User: How does a nanobody grip a largely helical surface where nonpolar side chains lie among charged ones? The target is an unannotated protein from a freshwater metagenome, possibly just one domain of it.

Target: MLRDDADALDQLAETEFAAHEPLSLEIARLEKLPKAIRTRVLRLAIYAAGAPTGSLGADHITPIEAFITDWSGQGPSDLPGGVRVSRISGRLSLSR

Starting nanobody: EVQLVESGGGLVQAGGSLRLSCVASGILLRDFLMAWYRQPPGNERDWVATIFGKQTLLADSVKGRFTVSRDNAKNTLYLQMNSLEPEDTATYYCWDFRYEIWGQGTLVTVSS

Predicted structure:
């Protein structure tokens, strides 16, 4: 991905993230996002919750995206640094 | 080249205060997400605080004692550390989400 394209996606994701409660994201809003924006918003939220930098790979993000795009009542997802993500009452909840 | 440079560390007695600075070059900080992490001797880097937009989040261990702020005119992120404890001894790093880069760190030593 070209740097100019990445800068634009980063800016759009930051704007979207700022519209949410930072550790309680609205699933309905996340569901409507293009994947490139949604995954960036998820990464922003996880790092805002205090995850260790450089610790998040596809293996961590894919289950969390499934809370939004392939929901079947899954239990919480545990991330590096003690960050836990769950879906509760239409919101994606992050705690540490 | 995007670069972060931390400063302001030093030796301080327990109960004392320090303000750390993180000067950015090659990017503007604006309202984008940045964070402070610390690495105690012999341990992994641990999250301290995050700033994004006008909001901040702090680790439980530093709530009420540390404050994060930034001055966009100086392109600088700050960590104000009050009521320091020996457990706060660490190398402190700032981090930028967009470029996923660190500074080189500034050492804080808190003596009892």
């Amino acid at each position: 991905m070209l740097r100019d394209d990445a800068d634009a996606l980063d800016q759009l994701a930051e704007t979207e993230f700022a519209a949410h409660e930072p550790l309680s994201l609205e699933i309905a809003r996340l569901e409507k996002l293009p994947k490139a924006i949604r995954t960036r918003v998820l990464r922003l939220a996880i790092y805002a919750a205090g995850a260790p930098t450089g610790s998040l790979g596809a293996d961590h993000i894919t289950p969390i995206e499934a809370f939004i795009t392939d929901w079947s009542g899954q239990g919480p997802s545990d991330l590096p640094g003690g960050v836990r993500v769950s879906r509760i009452s239409g919101r994606l909840s992050l705690s540490r | 080249e995007v670069q972060l440079v931390e400063s302001g560390g030093g030796l301080v007695q327990a109960g004392g205060s320090l303000r750390l600075s993180c000067v950015a070059s090659g990017i503007l900080l604006r309202d984008f997400l940045m964070a402070w992490y610390r690495q105690p001797p012999g341990n992994e880097r641990d999250w301290v605080a995050t700033i994004f937009g006008k909001q901040t989040l702090l680790a439980d261990s530093v709530k009420g004692r540390f404050t994060v702020s930034r001055d966009n005119a100086k392109n600088t992120l700050y960590l104000q550390m009050n009521s320091l404890e020996p457990e706060d001894t660490a190398t402190y790093y700032c981090w930028d989400f967009r470029y996923e880069i660190w500074g080189q760190g500034t050492l804080v030593t808190v003596s009892s």

Expert: It has to cover the nonpolar groups while leaving nearby charges with water or a partner. Here the target presents Phe17, Pro22, Leu44, Tyr47 and Ala48, along with acidic Asp10 and Glu14 and basic Arg43 and Arg96. Every structure and binding outcome discussed here is computed, not measured. Numbering runs sequentially along each chain, without an antibody scheme.

User: Each round alters the incumbent, the best binder so far. Is binding gained or reduced with p.Phe52Ile/p.Ala59Asn?

Expert: Greatly reduced, the predictions say. In CDR2, Phe52 lies against the target's Phe17, Pro22 and Ala48, while Ala59 only grazes its Arg96. The variant has no reliable pose. Losing the ring is the likelier cause, but the substitutions are not separated.

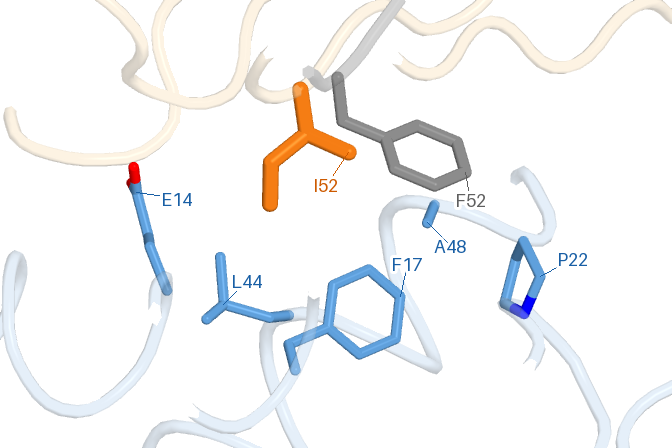
Close-up of p.Phe52Ile near the target's Phe17, Pro22 and Ala48, with the old side chain gray, the new one orange and target residues blue. In every panel, a dashed line is a polar contact in that particular model; only those that persist from model to model count as bonds in the text.

User: Does p.Leu33Ile make a stronger binder or a weaker one?

Expert: A far weaker one, as modelled. Leu33, in CDR1, touches the target's Leu44 and Ala48, and its backbone hydrogen-bonds to Glu14. With isoleucine, no convincing complex forms. The two are isomers, so branching next to the backbone may be what fits badly.

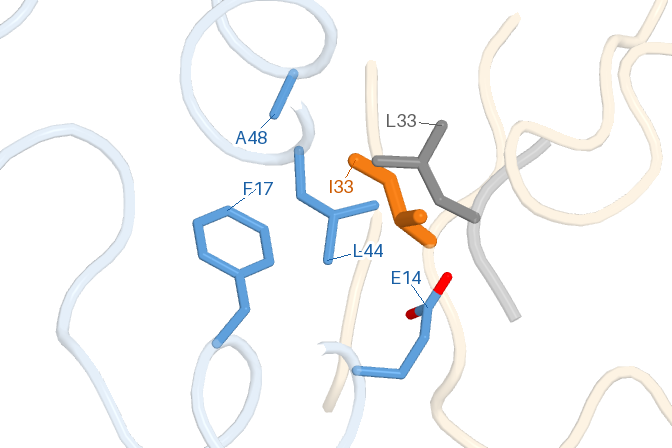
p.Leu33Ile beside the target's Glu14, Leu44 and Ala48.

User: How does p.Leu57Ile compare with the incumbent?

Expert: It probably outperforms it, and is carried forward. This CDR2 position touches the target's Leu23 and Ala48 with either side chain, but the binder's Thr50 gains a hydrogen bond to the target's Tyr47 backbone. The new shape may seat the loop better.

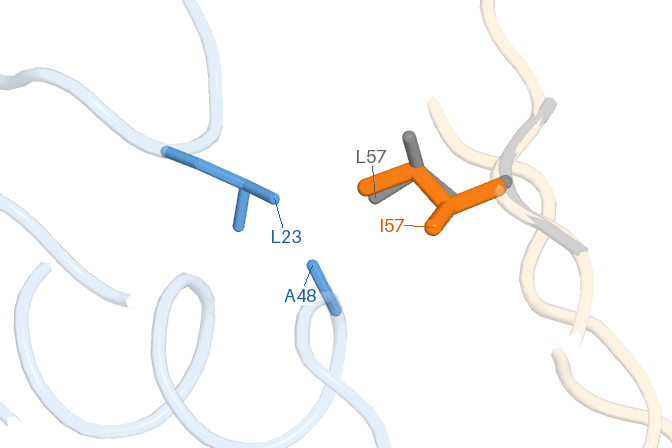
p.Leu57Ile with the target's Leu23 and Ala48.

User: What is the expected affinity change for p.Phe32Arg?

Expert: A predicted increase, making this the incumbent. Phe32, in CDR1, rests on the target's Asp10, Gln11 and Glu14, whereas Arg32 makes no lasting contact. The binder's Phe52 moves from the target's Pro22 and Ala48 toward Glu14 and Ala18, and Thr50 switches its hydrogen bond to the target's Ala48 backbone. Taking a greasy ring off acidic groups plausibly helps.

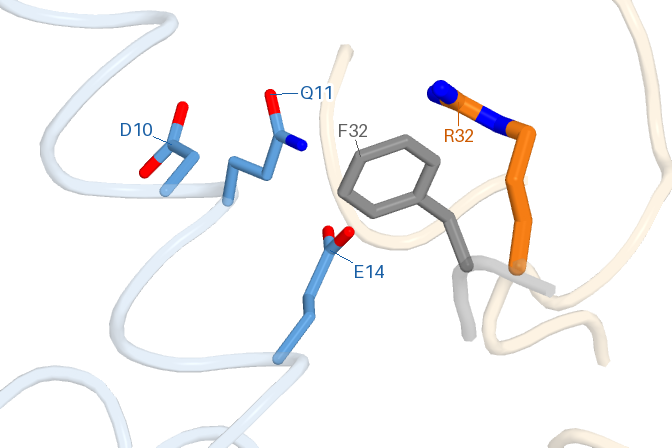
p.Phe32Arg by the target's Asp10, Gln11 and Glu14.

User: Where should p.Phe52Lys rank?

Expert: Far below the incumbent in predicted binding. Phe52 now covers the target's Glu14, Phe17 and Ala18, and lysine leaves the binder without a dependable pose. A nearby acid apparently cannot compensate for swapping a flat ring for a flexible, charged chain.

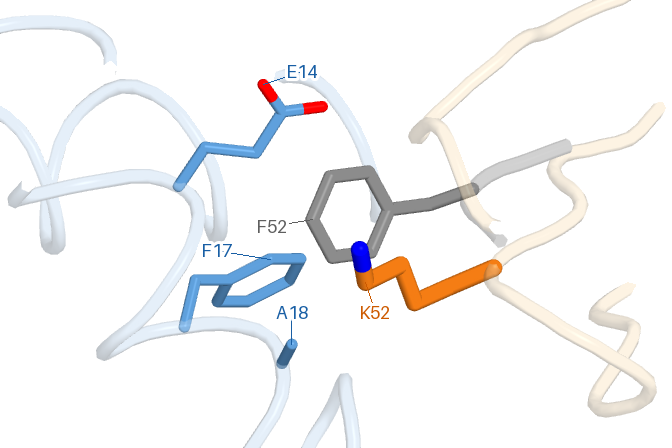
p.Phe52Lys near the target's Glu14, Phe17 and Ala18.

User: Would p.Phe97Leu/p.Glu100Asn help or hurt?

Expert: Hurt badly, by prediction. In CDR3, Phe97 contacts the target's Arg43, Leu44 and Tyr47, and Glu100 forms a salt bridge with Arg43. The pose shifts: Leu97 meets the target's Glu14 and Leu44, while Asn100 touches Tyr47 and hydrogen-bonds to Thr53 and the Ala51 backbone. These bonds seem a poor trade for the salt bridge and original seating.

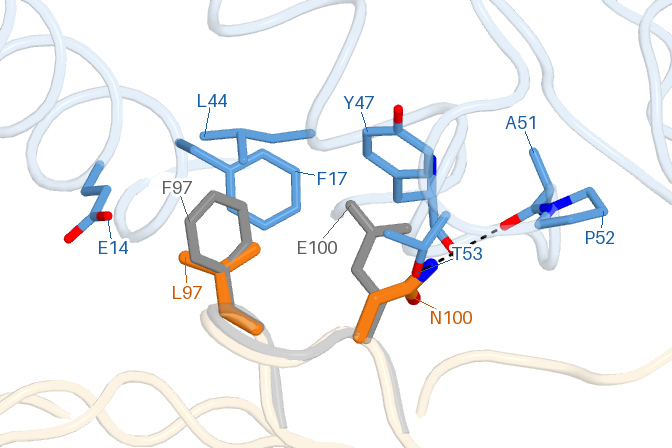
p.Phe97Leu/p.Glu100Asn, with the old binder laid onto the new pose, near the target's Glu14, Leu44, Tyr47, Ala51 and Thr53.

User: On the current incumbent, is binding gained or reduced with p.Leu33Ile?

Expert: Sharply reduced in the model. Leu33 still sits on the target's Leu44 and Ala48, and isoleucine again yields no credible pose. The substitutions adopted since do not rescue it.

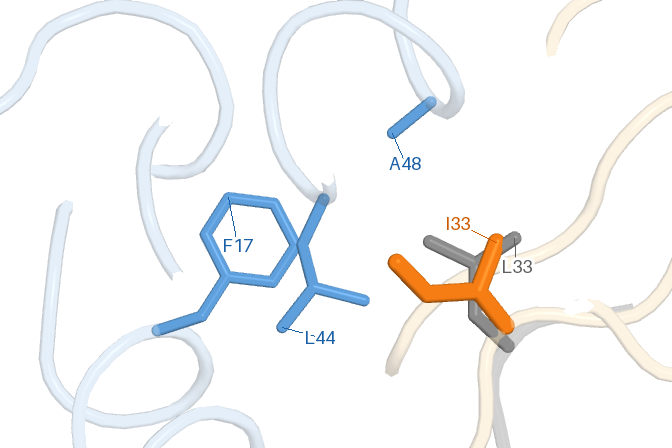
p.Leu33Ile amid the target's Phe17, Leu44 and Ala48.

User: Is p.Phe52Leu/p.Phe97Tyr a stronger binder or a weaker one?

Expert: A much weaker one, computationally. Leu52 keeps the target's Glu14 and Phe17 but loses Ala18, and Tyr97 keeps Arg43, Leu44 and Tyr47. Reduced coverage at binder position 52 could be responsible, though a cost from the added hydroxyl cannot be excluded.

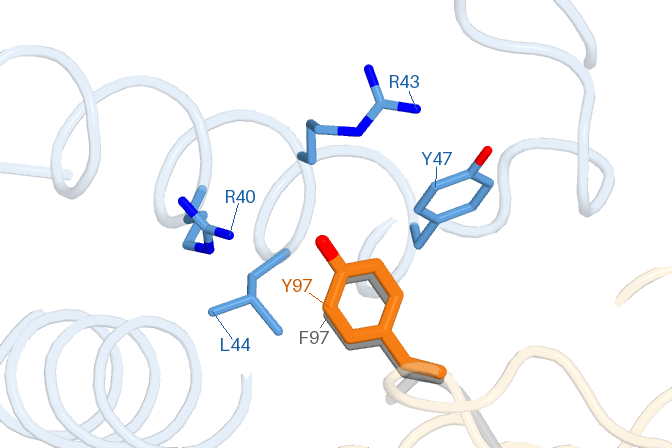
p.Phe97Tyr alongside the target's Arg43, Leu44 and Tyr47.

User: How does p.Phe52Trp affect the binder?

Expert: It probably underperforms the incumbent by a wide margin. Trp52 retains the target's Phe17 but trades Glu14 and Ala18 for Pro22 and Ala48, both of which the binder's Ile57 loses. The binder's Trp95 also leaves the target's Tyr47. The larger ring appears to displace its neighbours.

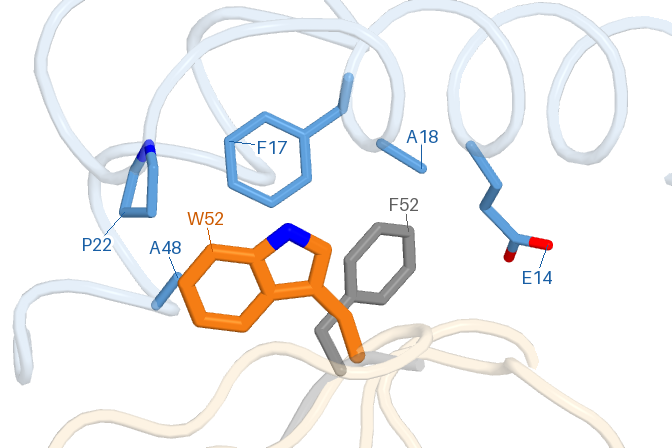
p.Phe52Trp among the target's Phe17, Ala18, Pro22 and Ala48.

User: What affinity change is expected from p.Phe97Leu alone?

Expert: None to speak of is predicted, so the incumbent stays. Leu97 gives up the target's Arg43 but holds Leu44 and Tyr47, suggesting that nonpolar bulk suffices here. That points to p.Glu100Asn, alone or in combination, as the trouble in round six.

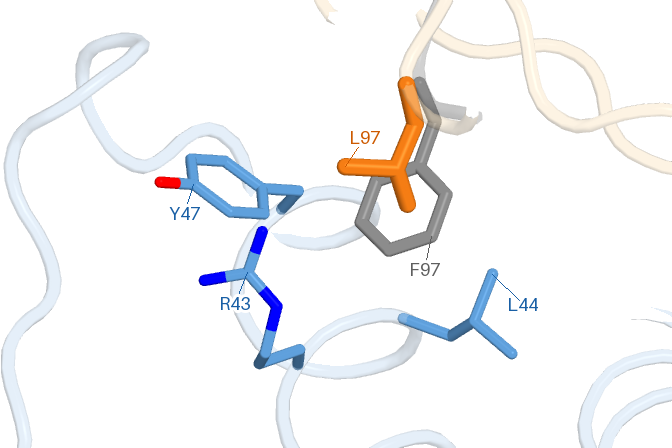
p.Phe97Leu against the target's Arg43, Leu44 and Tyr47.

User: How should p.Trp95Thr be ranked?

Expert: Far below the incumbent, as computed. Trp95, in CDR3, spans the target's Tyr47 and Thr53. Threonine hydrogen-bonds to Thr53 but abandons Tyr47, and the binder's Phe97 slips from the target's Arg43 and Leu44 toward Thr53. The broad indole probably both covers surface and braces the loop.

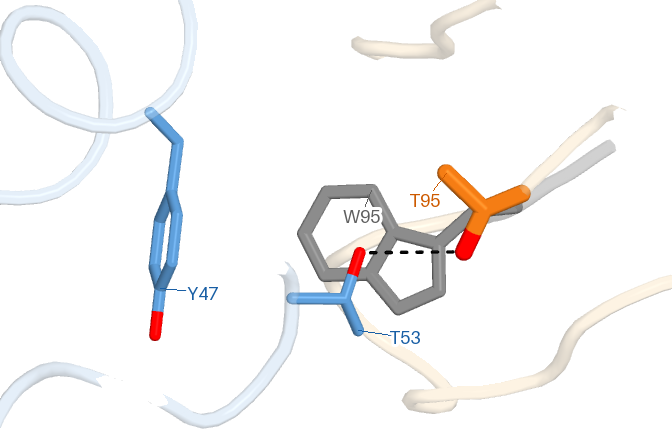
p.Trp95Thr with the target's Tyr47 and Thr53.

User: Would p.Leu33Ile/p.Phe52Pro help or hurt the interaction?

Expert: Hurt severely, the modelling suggests. Leu33 meets the target's Leu44 and Ala48, and Phe52 its Glu14, Phe17 and Ala18; replacing both leaves no trustworthy pose. Ile33 does this by itself, so proline's share is unknown.

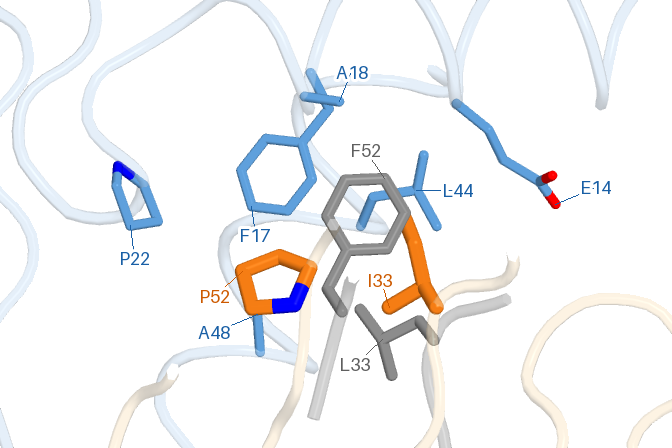
p.Leu33Ile/p.Phe52Pro near the target's Phe17, Ala18, Leu44 and Ala48.

User: Is binding gained or reduced with p.Phe52Val?

Expert: Heavily reduced, by prediction. Valine keeps the target's Phe17 but loses Glu14 and Ala18, presumably for lack of reach. A new hydrogen bond from the binder's Gln55 to the target's His20 backbone does not make up the difference.

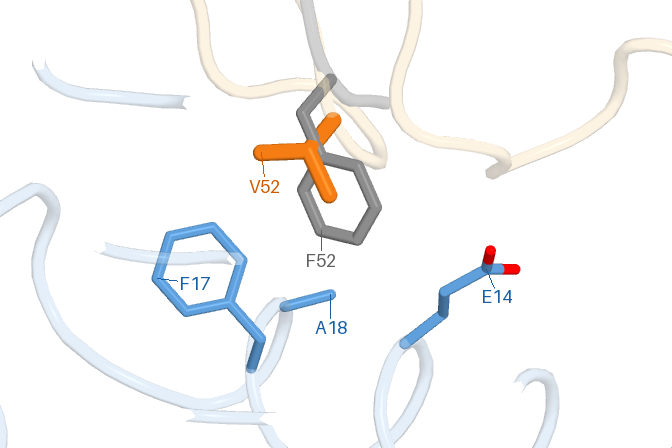
p.Phe52Val facing the target's Glu14, Phe17 and Ala18.

User: Which describes p.Leu33Phe/p.Arg98Pro, stronger or weaker?

Expert: Stronger, as modelled, and it becomes the incumbent. Phe33 keeps the target's Leu44 and Ala48, adds Glu14, Phe17 and Tyr47, and hydrogen-bonds through its backbone to Glu14. In CDR3, Arg98 touches the target's Asp10 and pairs with Glu14; proline only brushes them, but the binder's Arg32 takes over the salt bridge. The ring's wider coverage is the likely benefit, though it is not isolated.

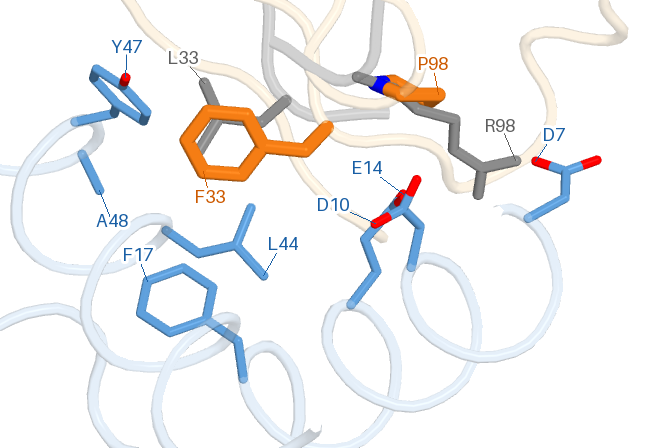
p.Leu33Phe/p.Arg98Pro with the target's Asp10, Glu14, Phe17, Leu44, Tyr47 and Ala48.

User: How does p.Thr50Pro/p.Phe52Ser compare with the incumbent?

Expert: It probably falls far short. In CDR2, Thr50 rests on the target's Ala48, and Phe52 on its Phe17, Ala18 and Pro22. The variant finds no reliable pose. Proline may distort the strand and serine offers little nonpolar surface, so either could be responsible.

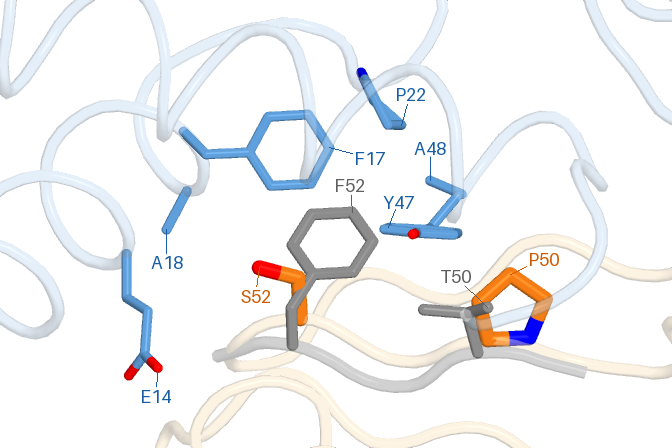
p.Thr50Pro/p.Phe52Ser near the target's Phe17, Ala18, Pro22 and Ala48.

User: What is the expected affinity change for p.Gly53Ala/p.Pro98Arg?

Expert: A predicted increase, and both substitutions are kept. Gly53, in CDR2, has no stable contact, and alanine just grazes the target's Ala18. Where Pro98 made only glancing contact, Arg98 lies along the target's Asp10, Gln11 and Glu14, reclaiming the Glu14 salt bridge from the binder's Arg32. Arginine suits this acidic patch, but alanine may also contribute by stiffening its loop.

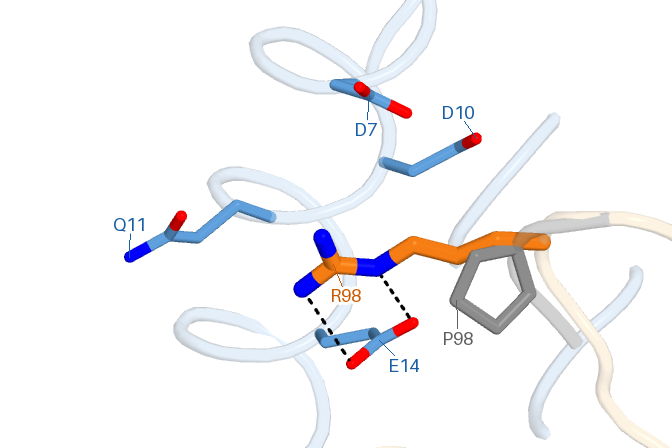
p.Pro98Arg by the target's Asp10, Gln11 and Glu14.

User: Where does p.Arg30Ser/p.Phe33Ile rank?

Expert: Far below the incumbent in the predictions. Arg30, in CDR1, has no persistent target contact, whereas Phe33 reaches the target's Glu14, Phe17, Leu44, Tyr47 and Ala48. No convincing pose remains. Given its earlier results, Ile33 is the main suspect.

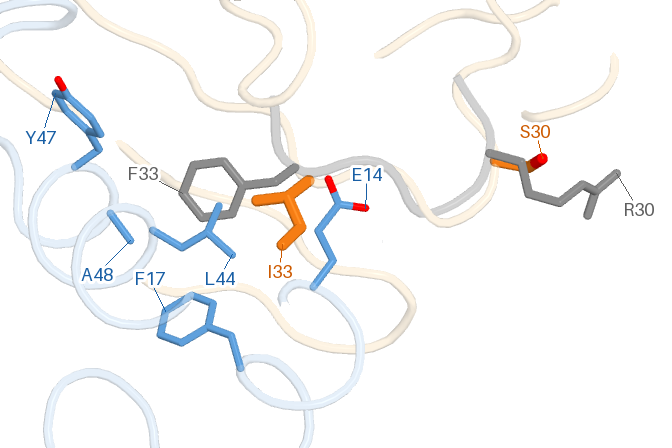
p.Arg30Ser/p.Phe33Ile amid the target's Glu14, Phe17, Leu44, Tyr47 and Ala48.

User: Would p.Asp31Val/p.Phe97Leu help or hurt?

Expert: Hurt greatly, as computed. Val31, like Asp31 in CDR1, only skims the target's Glu14, and Leu97 keeps Leu44 and Tyr47. However, the binder's Phe33 and Arg98 both lose their packing against the target's Glu14, and Arg98 also leaves Gln11. Leucine was tolerated earlier, which casts suspicion on valine, but the background has changed and the local contacts do not settle it.

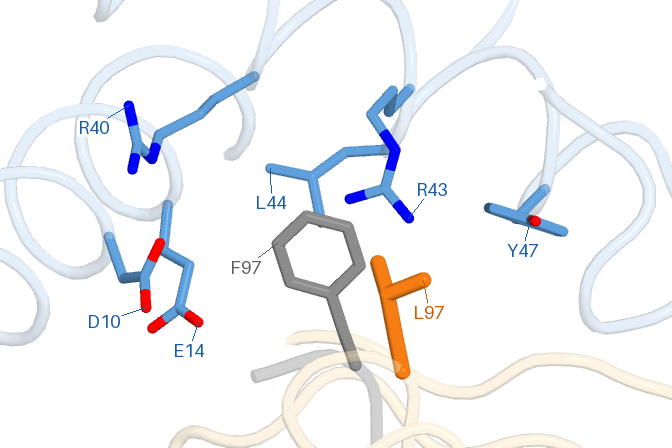
p.Phe97Leu near the target's Arg43, Leu44 and Tyr47.

User: Which design is best overall?

Expert: The one from round sixteen, carrying p.Phe32Arg/p.Leu33Phe/p.Gly53Ala/p.Leu57Ile. It is predicted to bind far better than the starting nanobody, with a confidently modelled interface.

Final nanobody: EVQLVESGGGLVQAGGSLRLSCVASGILLRDRFMAWYRQPPGNERDWVATIFAKQTILADSVKGRFTVSRDNAKNTLYLQMNSLEPEDTATYYCWDFRYEIWGQGTLVTVSS

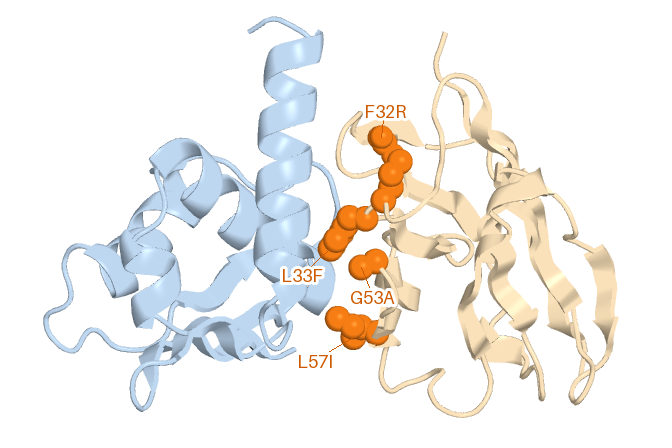
The whole final complex, with the target pale blue, the binder pale orange and side chains that differ from the start as orange spheres.

User: What does this target want from a binder?

Expert: The predictions favor a closely fitted nonpolar core. The binder's Phe33 spans the target's Phe17, Leu44, Tyr47 and Ala48; its Phe52 covers Phe17, Ala18 and Pro22; and its Trp95 lies across Tyr47 and Thr53. Beside Phe52, isoleucine is preferred to leucine at binder position 57. Position 97 suits phenylalanine, with leucine matching it in one background.

Around that core, they favor complementary charges: the binder's Arg98 with the target's Glu14, its Glu100 with Arg43, and its framework Asp46 with Arg96, although that last pair is never varied. The framework's Tyr37, also unvaried, hydrogen-bonds to the target's Ala51 backbone. Near the target's acidic patch, arginine at binder position 32 does better than phenylalanine even without lasting contact.

They disfavor isoleucine at binder position 33, threonine in place of Trp95, and every tested variant that replaces Phe52, whether with something smaller, larger or charged. In these models, new hydrogen bonds do not compensate for losing a well-fitted ring.